Designing an Fv against a DUF2853 family protein

This site on a DUF2853 family protein from Phyllobacteriaceae posed a mixed chemical problem: nonpolar helical surface lay beside an acidic loop and scattered charges. An antibody Fv had to cover the former without stranding polar groups away from water. All structures and outcomes here were computed predictions, not laboratory measurements.

Target sequence: MDDHLADIRRYDPTADAEAVERIVKYLGVALRNPRSVHIDPQESRQIARVRDKWCSGRLGCSDGEKCHLATEMAALAMDGDGEKRRVTFYYLVAKQLGRLEAL

Starting Fv: VH: QVQLQQPGAELVKPGTSMKLSCKASGYTSSREKDHWVKQRPGQGLEWIGMIVTRGGTPKYNENFKSKATLTVDKSSSTAYMQFSSLTSEDSAVYYCVRIDFPPLMQEELKEYWGQGTTLTVSS VL: DIVLTQSPASLAVSLGQRATISCRASESLGGRFLTFYHWYQQKPGQPPKLLIFRTSNLQSGIPVRFSGSGSRTDFTLTINPVEADDVATYYCHQISVRPSTFGSGTKLEIK

Backbone model:
């Protein structure tokens, strides 16, 4: 939780700690792996997995166009940063989809 | 309410290096990004690169990667573009652009342009 | 790089008529259905001014006679009715794929 909430609030000062905690729980062991604690929004295979498992799966968004848009918005928001945290990317996608409360 | 101040004109000799400045007033966000755009008469607009104002690795158009270096001085709210070894091909108007990129798509894009610096590289 | 092809390169329109400017991207932007296209107006000696953001959203302070539409690779700026103040060069711009790129411009004149 420690660094994730602070990082998210650089993009969204209104971020709620409970929503962030739920995303951390969802990602689980992935956050302990150096290969997966960060995300590369420019790598299409990583982003396709987010659309499939996060947007469509966990968040229940059946609209493929909205899922594409949400991942594109998150990628653009984070563009120019050095290391990009997976929790932050997932948060921004959920916020764009209006699904933070569904967590 | 963000205003970007750029020098109006610079005249320099080929082979020199120089730094163009872009001073912002009203700097208010940790998510703002500074972009630079080149415009030659008759050649349209070219994106040079961008840098996040909170610090980070600048990102470049490959065509400018060996020519330009982007930096930000947060304490003075000033973005810089430094040229290496100027040629006549670098003569153009250079704009700095600050974008406050909101997290939601429906939010209005806040985009601010400087007035541009006309750079003339002449022997 | 994504090449944006604008047409026409120049356009002469009578006051009160409709002007239509097209922008076509050289390829689909990563399989995306919506792209982040902006439209700018530029008058001599001035920086570009944002008119339309993200394909169809009117920027605050821009008259409603400006509108944008399109999808995927084909985008349109419409000015209806054309007024004398609209004499300018118009550019489309995409920010979805780095490097971001601009169209070559369309010069609008009153005939």
């Amino acid at each position: 939780m420690d660094d994730h909430l602070a990082d998210i609030r650089r993009y969204d000062p209104t971020a709620d700690a409970e929503a962030v905690e739920r995303i951390v729980k969802y990602l689980g062991v992935a956050l302990r792996n150096p290969r997966s604690v960060h995300i590369d929004p420019q790598e299409s295979r990583q982003i396709a997995r987010v659309r499939d498992k996060w947007c469509s799966g966990r968040l229940g968004c059946s609209d493929g166009e909205k899922c594409h848009l949400a991942t594109e918005m998150a990628a653009l928001a984070m563009d120019g940063d050095g290391e990009k945290r997976r929790v932050t990317f997932y948060y921004l996608v959920a916020k764009q989809l209006g699904r933070l409360e569904a967590l | 309410q963000v205003q970007l101040q750029q020098p109006g004109a610079e005249l320099v000799k080929p082979g020199t290096s120089m730094k163009l400045s872009c001073k912002a007033s009203g700097y208010t966000s940790s998510r703002e990004k500074d972009h630079w755009v080149k415009q030659r008469p008759g050649q349209g607009l070219e994106w040079i690169g961008m840098i996040v104002t909170r610090g980070g690795t600048p990102k470049y158009n490959e065509n400018f990667k060996s020519k330009a270096t982007l930096t930000v001085d947060k304490s003075s709210s000033t973005a810089y573009m430094q040229f290496s070894s100027l040629t006549s091909e670098d003569s153009a108007v250079y704009y700095c652009v600050r974008i406050d990129f909101p997290p939601l798509m429906q939010e209005e894009l806040k985009e601010y342009w400087g007035q541009g610096t006309t750079l003339t590289v002449s022997s | 790089d994504i090449v944006l092809t604008q047409s026409p390169a120049s356009l002469a329109v009578s006051l009160g008529q409709r002007a239509t400017i097209s922008c076509r991207a050289s390829e689909s932007l990563g399989g995306r259905f919506l792209t982040f296209y902006h439209w700018y107006q530029q008058k001599p000696g001035q920086p570009p001014k944002l008119l339309i953001f993200r394909t169809s959203n009117l920027q605050s302070g821009i008259p409603v006679r400006f509108s944008g539409s399109g999808s995927r690779t084909d985008f349109t700026l419409t000015i209806n009715p054309v007024e004398a103040d609209d004499v300018a060069t118009y550019y489309c711009h995409q920010i979805s794929v780095r490097p971001s790129t601009f169209g070559s411009g369309t010069k609008l004149e009153i005939k």

Numbering runs sequentially along each chain. Binder residues follow a VH or VL label; the rest belong to the target. Each mutant was built on and compared with the best design so far, the incumbent, initially the starting Fv.

1. With VH R54N and VL L34Y, predicted association was on par with the incumbent, which stayed. In CDR-H2, asparagine gave up a salt bridge to D81 and a hydrogen bond to Y11, but escaped the like charge of R10, perhaps an even trade. In CDR-L1, tyrosine lay against E65 and H68 instead of L69.

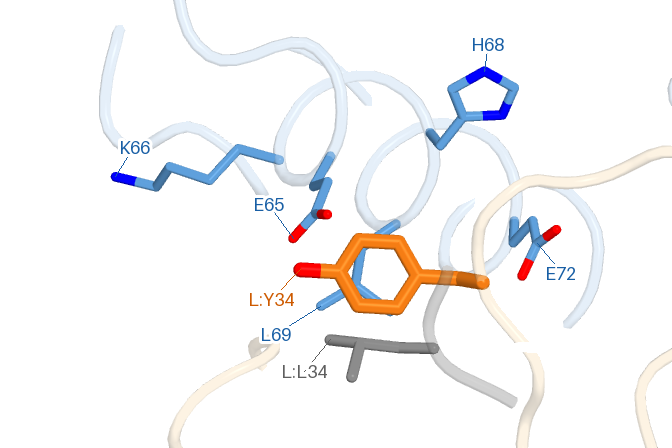
VL L34Y near E65, H68 and L69, with the old side chain gray, the new one orange and target residues blue. Each close-up shows one of several predicted models, with close polar atoms joined by dashes; some don't hold up in repeat predictions, and the text doesn't count them.

2. With VH K33A and VL L34A, predicted binding came out far weaker, and no reliable pose emerged. VH K33, in CDR-H1, had hydrogen-bonded to the backbone of L76, A77 and D79. Lysine suits the exposed carbonyls at a helix end, which alanine cannot engage, but the leucine against L69 was shortened too.

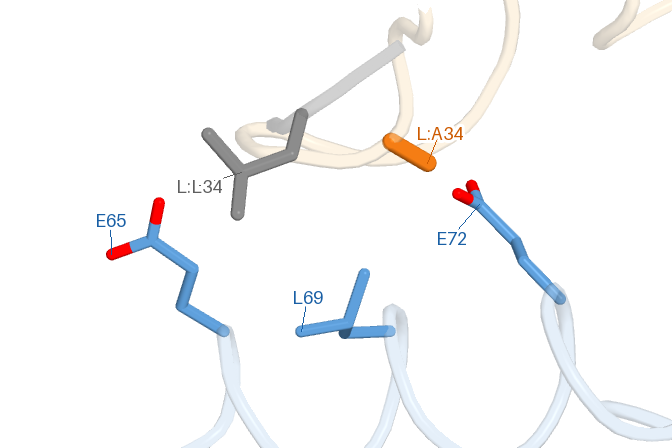
VL L34A overlaid on the earlier pose, near E65, L69 and E72.

3. VH G55D, T57N, M105S and E107F together likely favored complex formation, and this mutant became the incumbent. In CDR-H3, phenylalanine replaced an unengaged glutamate, covered L69, A70 and Q96, and made a backbone hydrogen bond to Q96, largely taking over from the methionine. That nonpolar cover plausibly outweighed placing aspartate near D81, though no substitution was isolated. The asparagine only grazed G80.

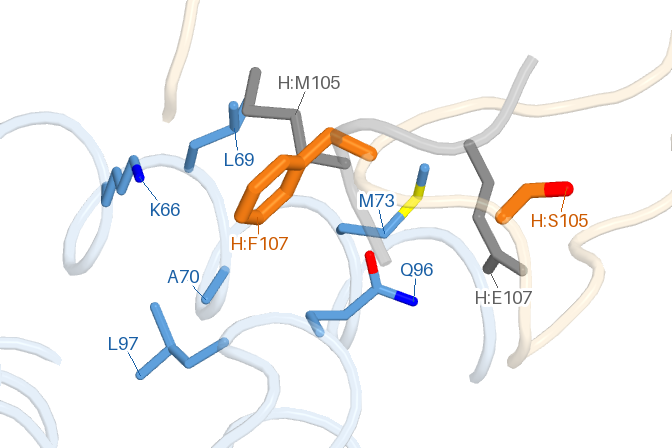
VH E107F and M105S near L69, A70, M73 and Q96, with the old binder overlaid on the new pose.

4. For VH N57R with VL F33V, L34M and I95T, modelled association was strongly disfavored relative to the incumbent. In CDR-L1, methionine kept the leucine's contact with E72 but lost H68 and L69, while valine met I47 instead of Q42. Arginine merely brushed D81, and threonine made no lasting contact. A looser CDR-L1 fit may have contributed.

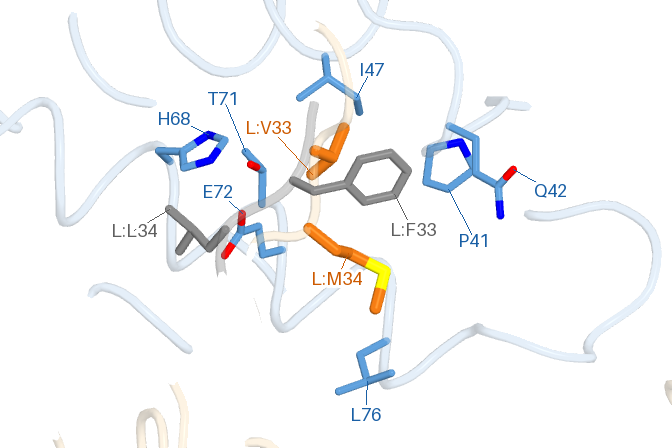
VL F33V and L34M near Q42, I47, H68 and E72.

5. With VH M50V and S105N plus VL F33H and S96V, computed binding came out far weaker. Valine in CDR-L3 could not replace serine's hydrogen bond to E72, a plausible cost beside a carboxylate. Histidine lost the phenylalanine's contact with Q42, and the VH substitutions altered only marginal contacts.

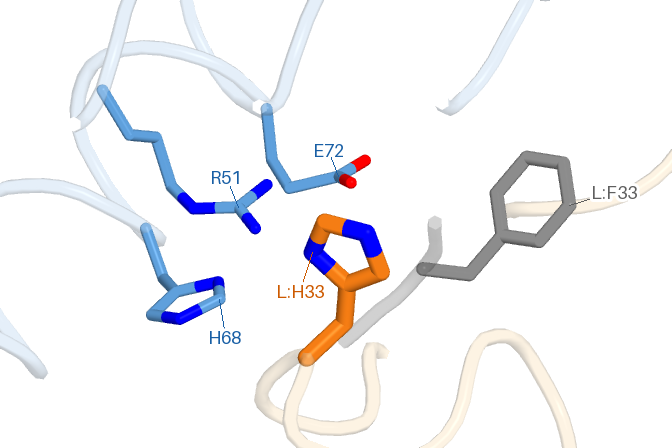
VL F33H near R51, H68 and E72, with the old binder overlaid on the new pose.

6. VH L104G and VL V97L likely favored complex formation, and both were carried into a new incumbent. Neither new residue did more than skim the target, but VH P102 gained a backbone hydrogen bond to Q96. Glycine's flexibility may have let CDR-H3 settle closer, although the pair was never separated.

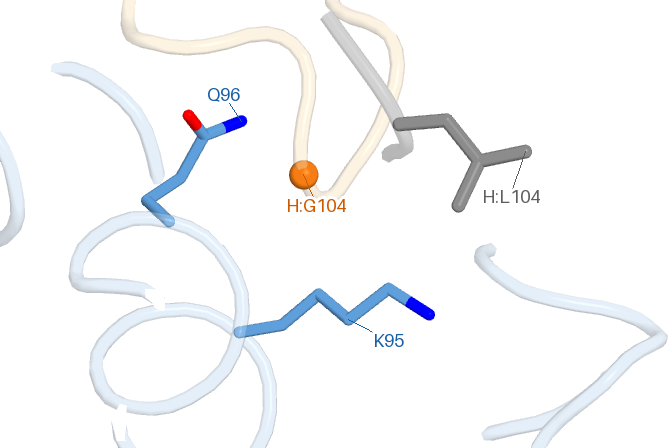
VH L104G near K95 and Q96.

7. For VH K33A and S105R with VL F33Y and F36I, predicted association was strongly disfavored. Alanine again removed the lysine's hydrogen bonds. VL F36, in CDR-L1, had spanned L69, E72, M73 and L76, whereas the smaller isoleucine reached only E72. Either loss could have mattered. Tyrosine preserved the H68 contact, and arginine found no partner.

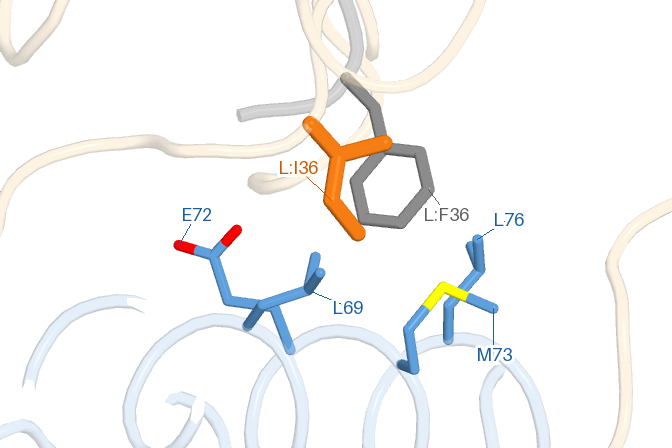
VL F36I near L69, E72, M73 and L76.

8. With VH K33Y, V52R, F107L and E108V, modelled binding came out far weaker. Tyrosine still hydrogen-bonded to the target backbone, but without lysine's charge. The new CDR-H2 arginine paired with D81 in place of VH R54 and sat near the like-charged R10. Leucine kept the ring's neighbors, but the bonds from VH F107 and P102 to Q96 vanished. Valine stayed peripheral.

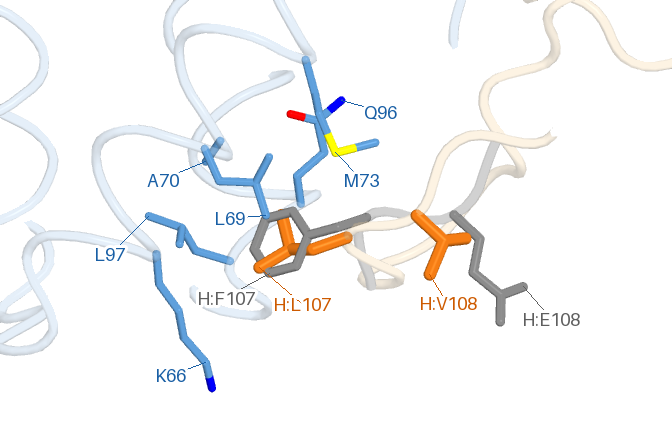
VH F107L and E108V near L69, A70, M73 and Q96.

9. VH R31N and V52N likely disfavored complex formation. The asparagines added hydrogen bonds to the A77 backbone and D81, respectively, but valine's fit against G80 was lost, as were contacts from VH F101 to M73 and VH P102 to Q96. The new bonds may not have repaid the cost of shedding water.

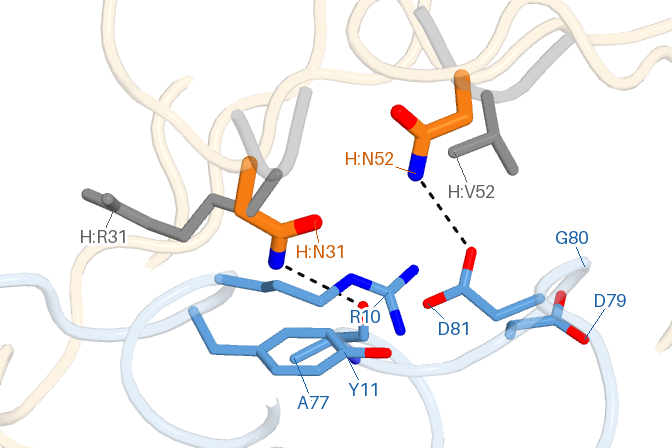
VH R31N and V52N near Y11, A77, G80 and D81.

10. For VH S30M, K33H and R54Y with VL F36N, computed association was strongly disfavored. Histidine reached only A77 of the lysine's partners, and asparagine traded broad aromatic cover for a hydrogen bond to E72, probably a poor exchange. Methionine lost serine's bond to the R10 backbone, while tyrosine hydrogen-bonded to R10 and D81.

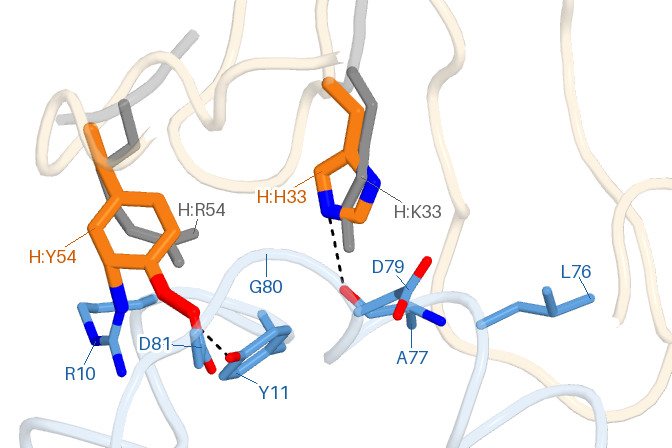
VH K33H and R54Y near R10, A77, D79 and D81.

11. With VH F101R and VL R32Y, predicted binding came out far weaker, without a dependable pose. VH F101, in CDR-H3, had rested on M73, L76 and A77, a nonpolar patch ill suited to a charge. VL R32 had only skirted P41 and Q42, making the VH substitution the likelier cause.

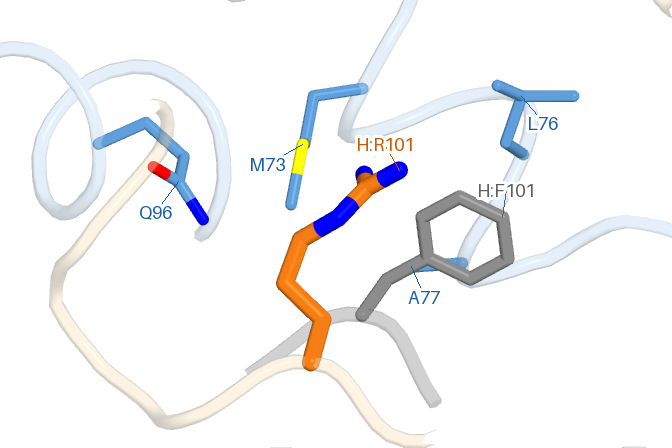
VH F101R overlaid on the earlier pose, near M73, L76 and A77.

12. VH P103N and VL I95L likely disfavored complex formation strongly. Asparagine hydrogen-bonded to D12 and K95, where proline had nestled, but contacts from VH F101 to M73 and VH P102 to Q96 disappeared. Proline's rigidity may have shaped CDR-H3. The VL leucine, like isoleucine, scarcely reached L76.

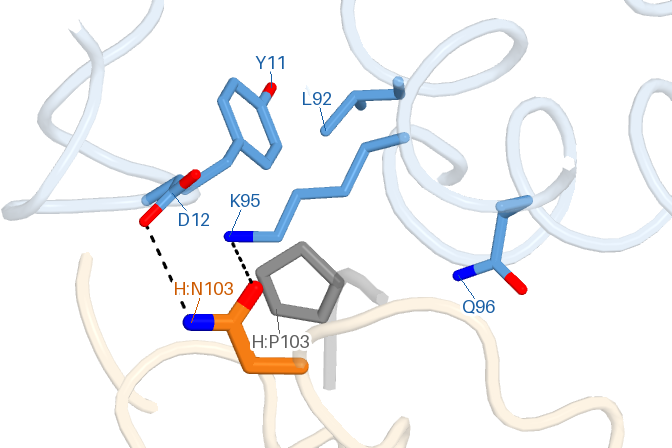
VH P103N near D12, K95 and Q96.

13. For VL F33L and S96N, predicted association was on par with the incumbent, which was retained. Leucine preserved both the packing and the backbone hydrogen bond at H68, and asparagine still bonded to E72. Each apparently did its predecessor's job.

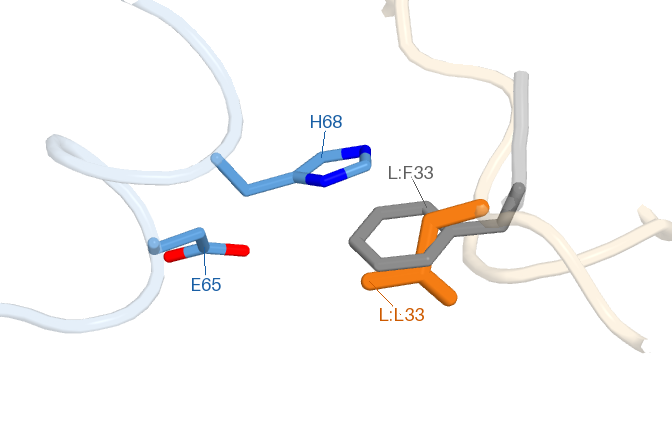
VL F33L near E65 and H68.

14. With VH M50N, N57Y and F107V plus VL R98N, computed binding came out far weaker, and the pose was unresolved. The substitutions removed the ring covering K66, L69, A70 and Q96 and the CDR-L3 arginine paired with D79. Both seemed costlier than altering the slight CDR-H2 contacts near G80.

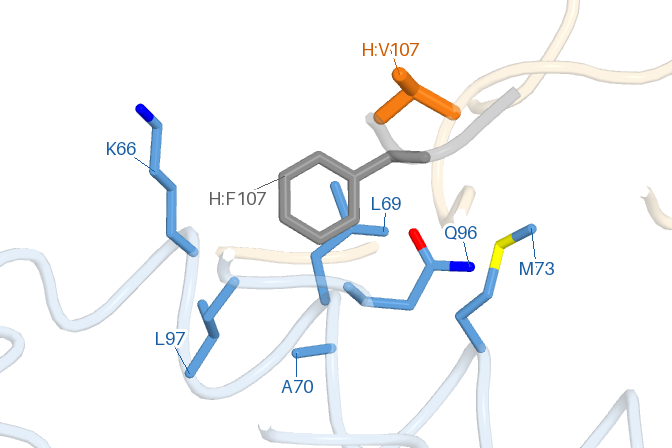
VH F107V overlaid on the earlier pose, near K66, L69, A70 and Q96.

15. VH R31N, K33Y, V52E and F107W likely disfavored complex formation. Asparagine and tyrosine hydrogen-bonded to the backbone around A77. Glutamate paired with R10 but lay near the like-charged D81, whose salt bridge to VH R54 was lost. Tryptophan reached L97 while giving up K66 and the backbone bond to Q96, so its extra bulk may have fitted poorly.

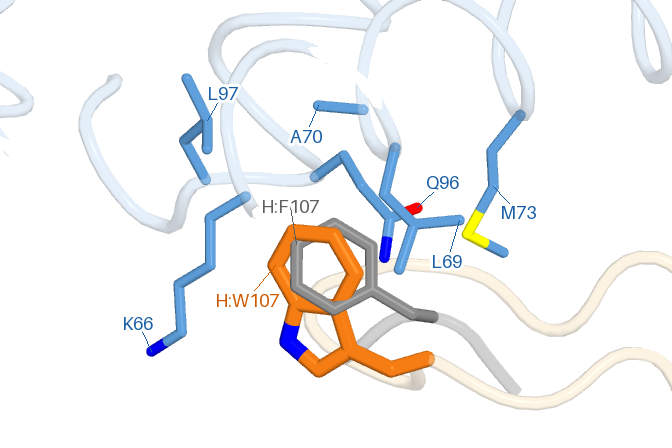
VH F107W near K66, L69, Q96 and L97.

16. For VH E108K and VL L34I, modelled association was on par with the incumbent, so neither was kept. Old and new residues alike only brushed M73 and E72, respectively, which probably explained why even a charge reversal made little difference.

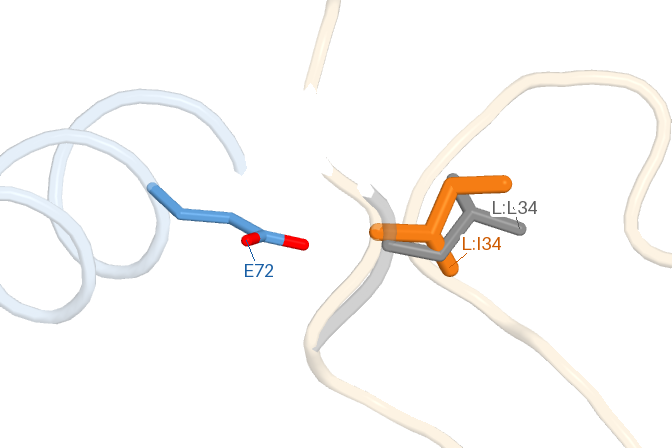
VL L34I near E72.

17. With VH P102Y and F107Y, predicted binding came out far weaker. Replacing the proline removed its backbone bond to Q96, and VH P103 left D12 and K95. VH Y107 kept its own Q96 bond but abandoned K66, L69 and A70 for Y11 and L92, suggesting a rearranged CDR-H3.

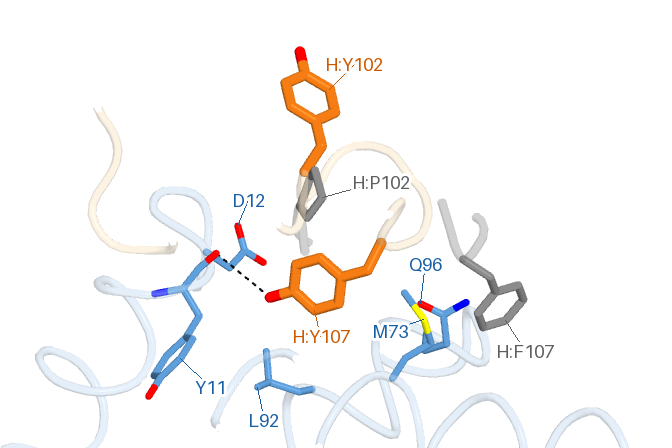
VH F107Y and P102Y near Y11, L92 and Q96, with the old binder overlaid on the new pose.

Mutant 6 was the best design overall, carrying VH G55D, T57N, L104G, M105S and E107F and VL V97L. Its predicted binding was far better than the starting Fv's, with a confidently modelled interface.

Final Fv: VH: QVQLQQPGAELVKPGTSMKLSCKASGYTSSREKDHWVKQRPGQGLEWIGMIVTRDGNPKYNENFKSKATLTVDKSSSTAYMQFSSLTSEDSAVYYCVRIDFPPGSQFELKEYWGQGTTLTVSS VL: DIVLTQSPASLAVSLGQRATISCRASESLGGRFLTFYHWYQQKPGQPPKLLIFRTSNLQSGIPVRFSGSGSRTDFTLTINPVEADDVATYYCHQISLRPSTFGSGTKLEIK

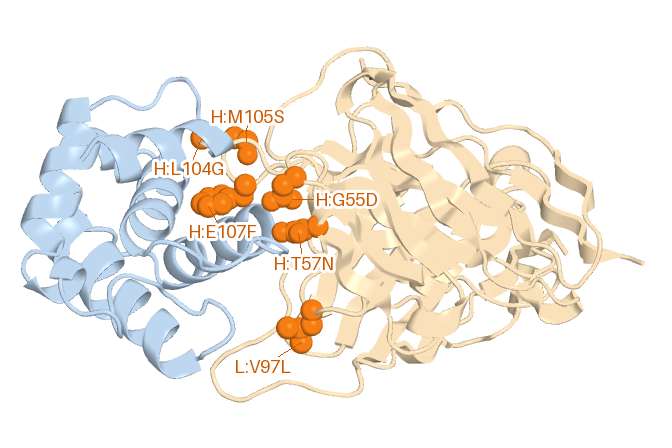
The final complex, with the target pale blue, the binder pale orange and side chains differing from the start as orange spheres.

The predictions favored phenylalanines over the helical face from L69 to A77, at VH F101, VH F107 and VL F36. They favored lysine at VH K33 for the backbone of L76, A77 and D79, small nonpolar VH V52 against G80, and VL R98 opposite D79. CDR-H3 fared best with VH P102, P103 and G104, its backbone bonded to Q96. Serine or asparagine at VL position 96 suited E72, while VH R54 and E108 and VL F33 and L34 tolerated some replacements.

Since substitutions always came in groups, these preferences remained inferences. The predictions argued against shrinking those phenylalanines or making them polar, replacing that lysine or those prolines, and trading close nonpolar fit for extra hydrogen bonds.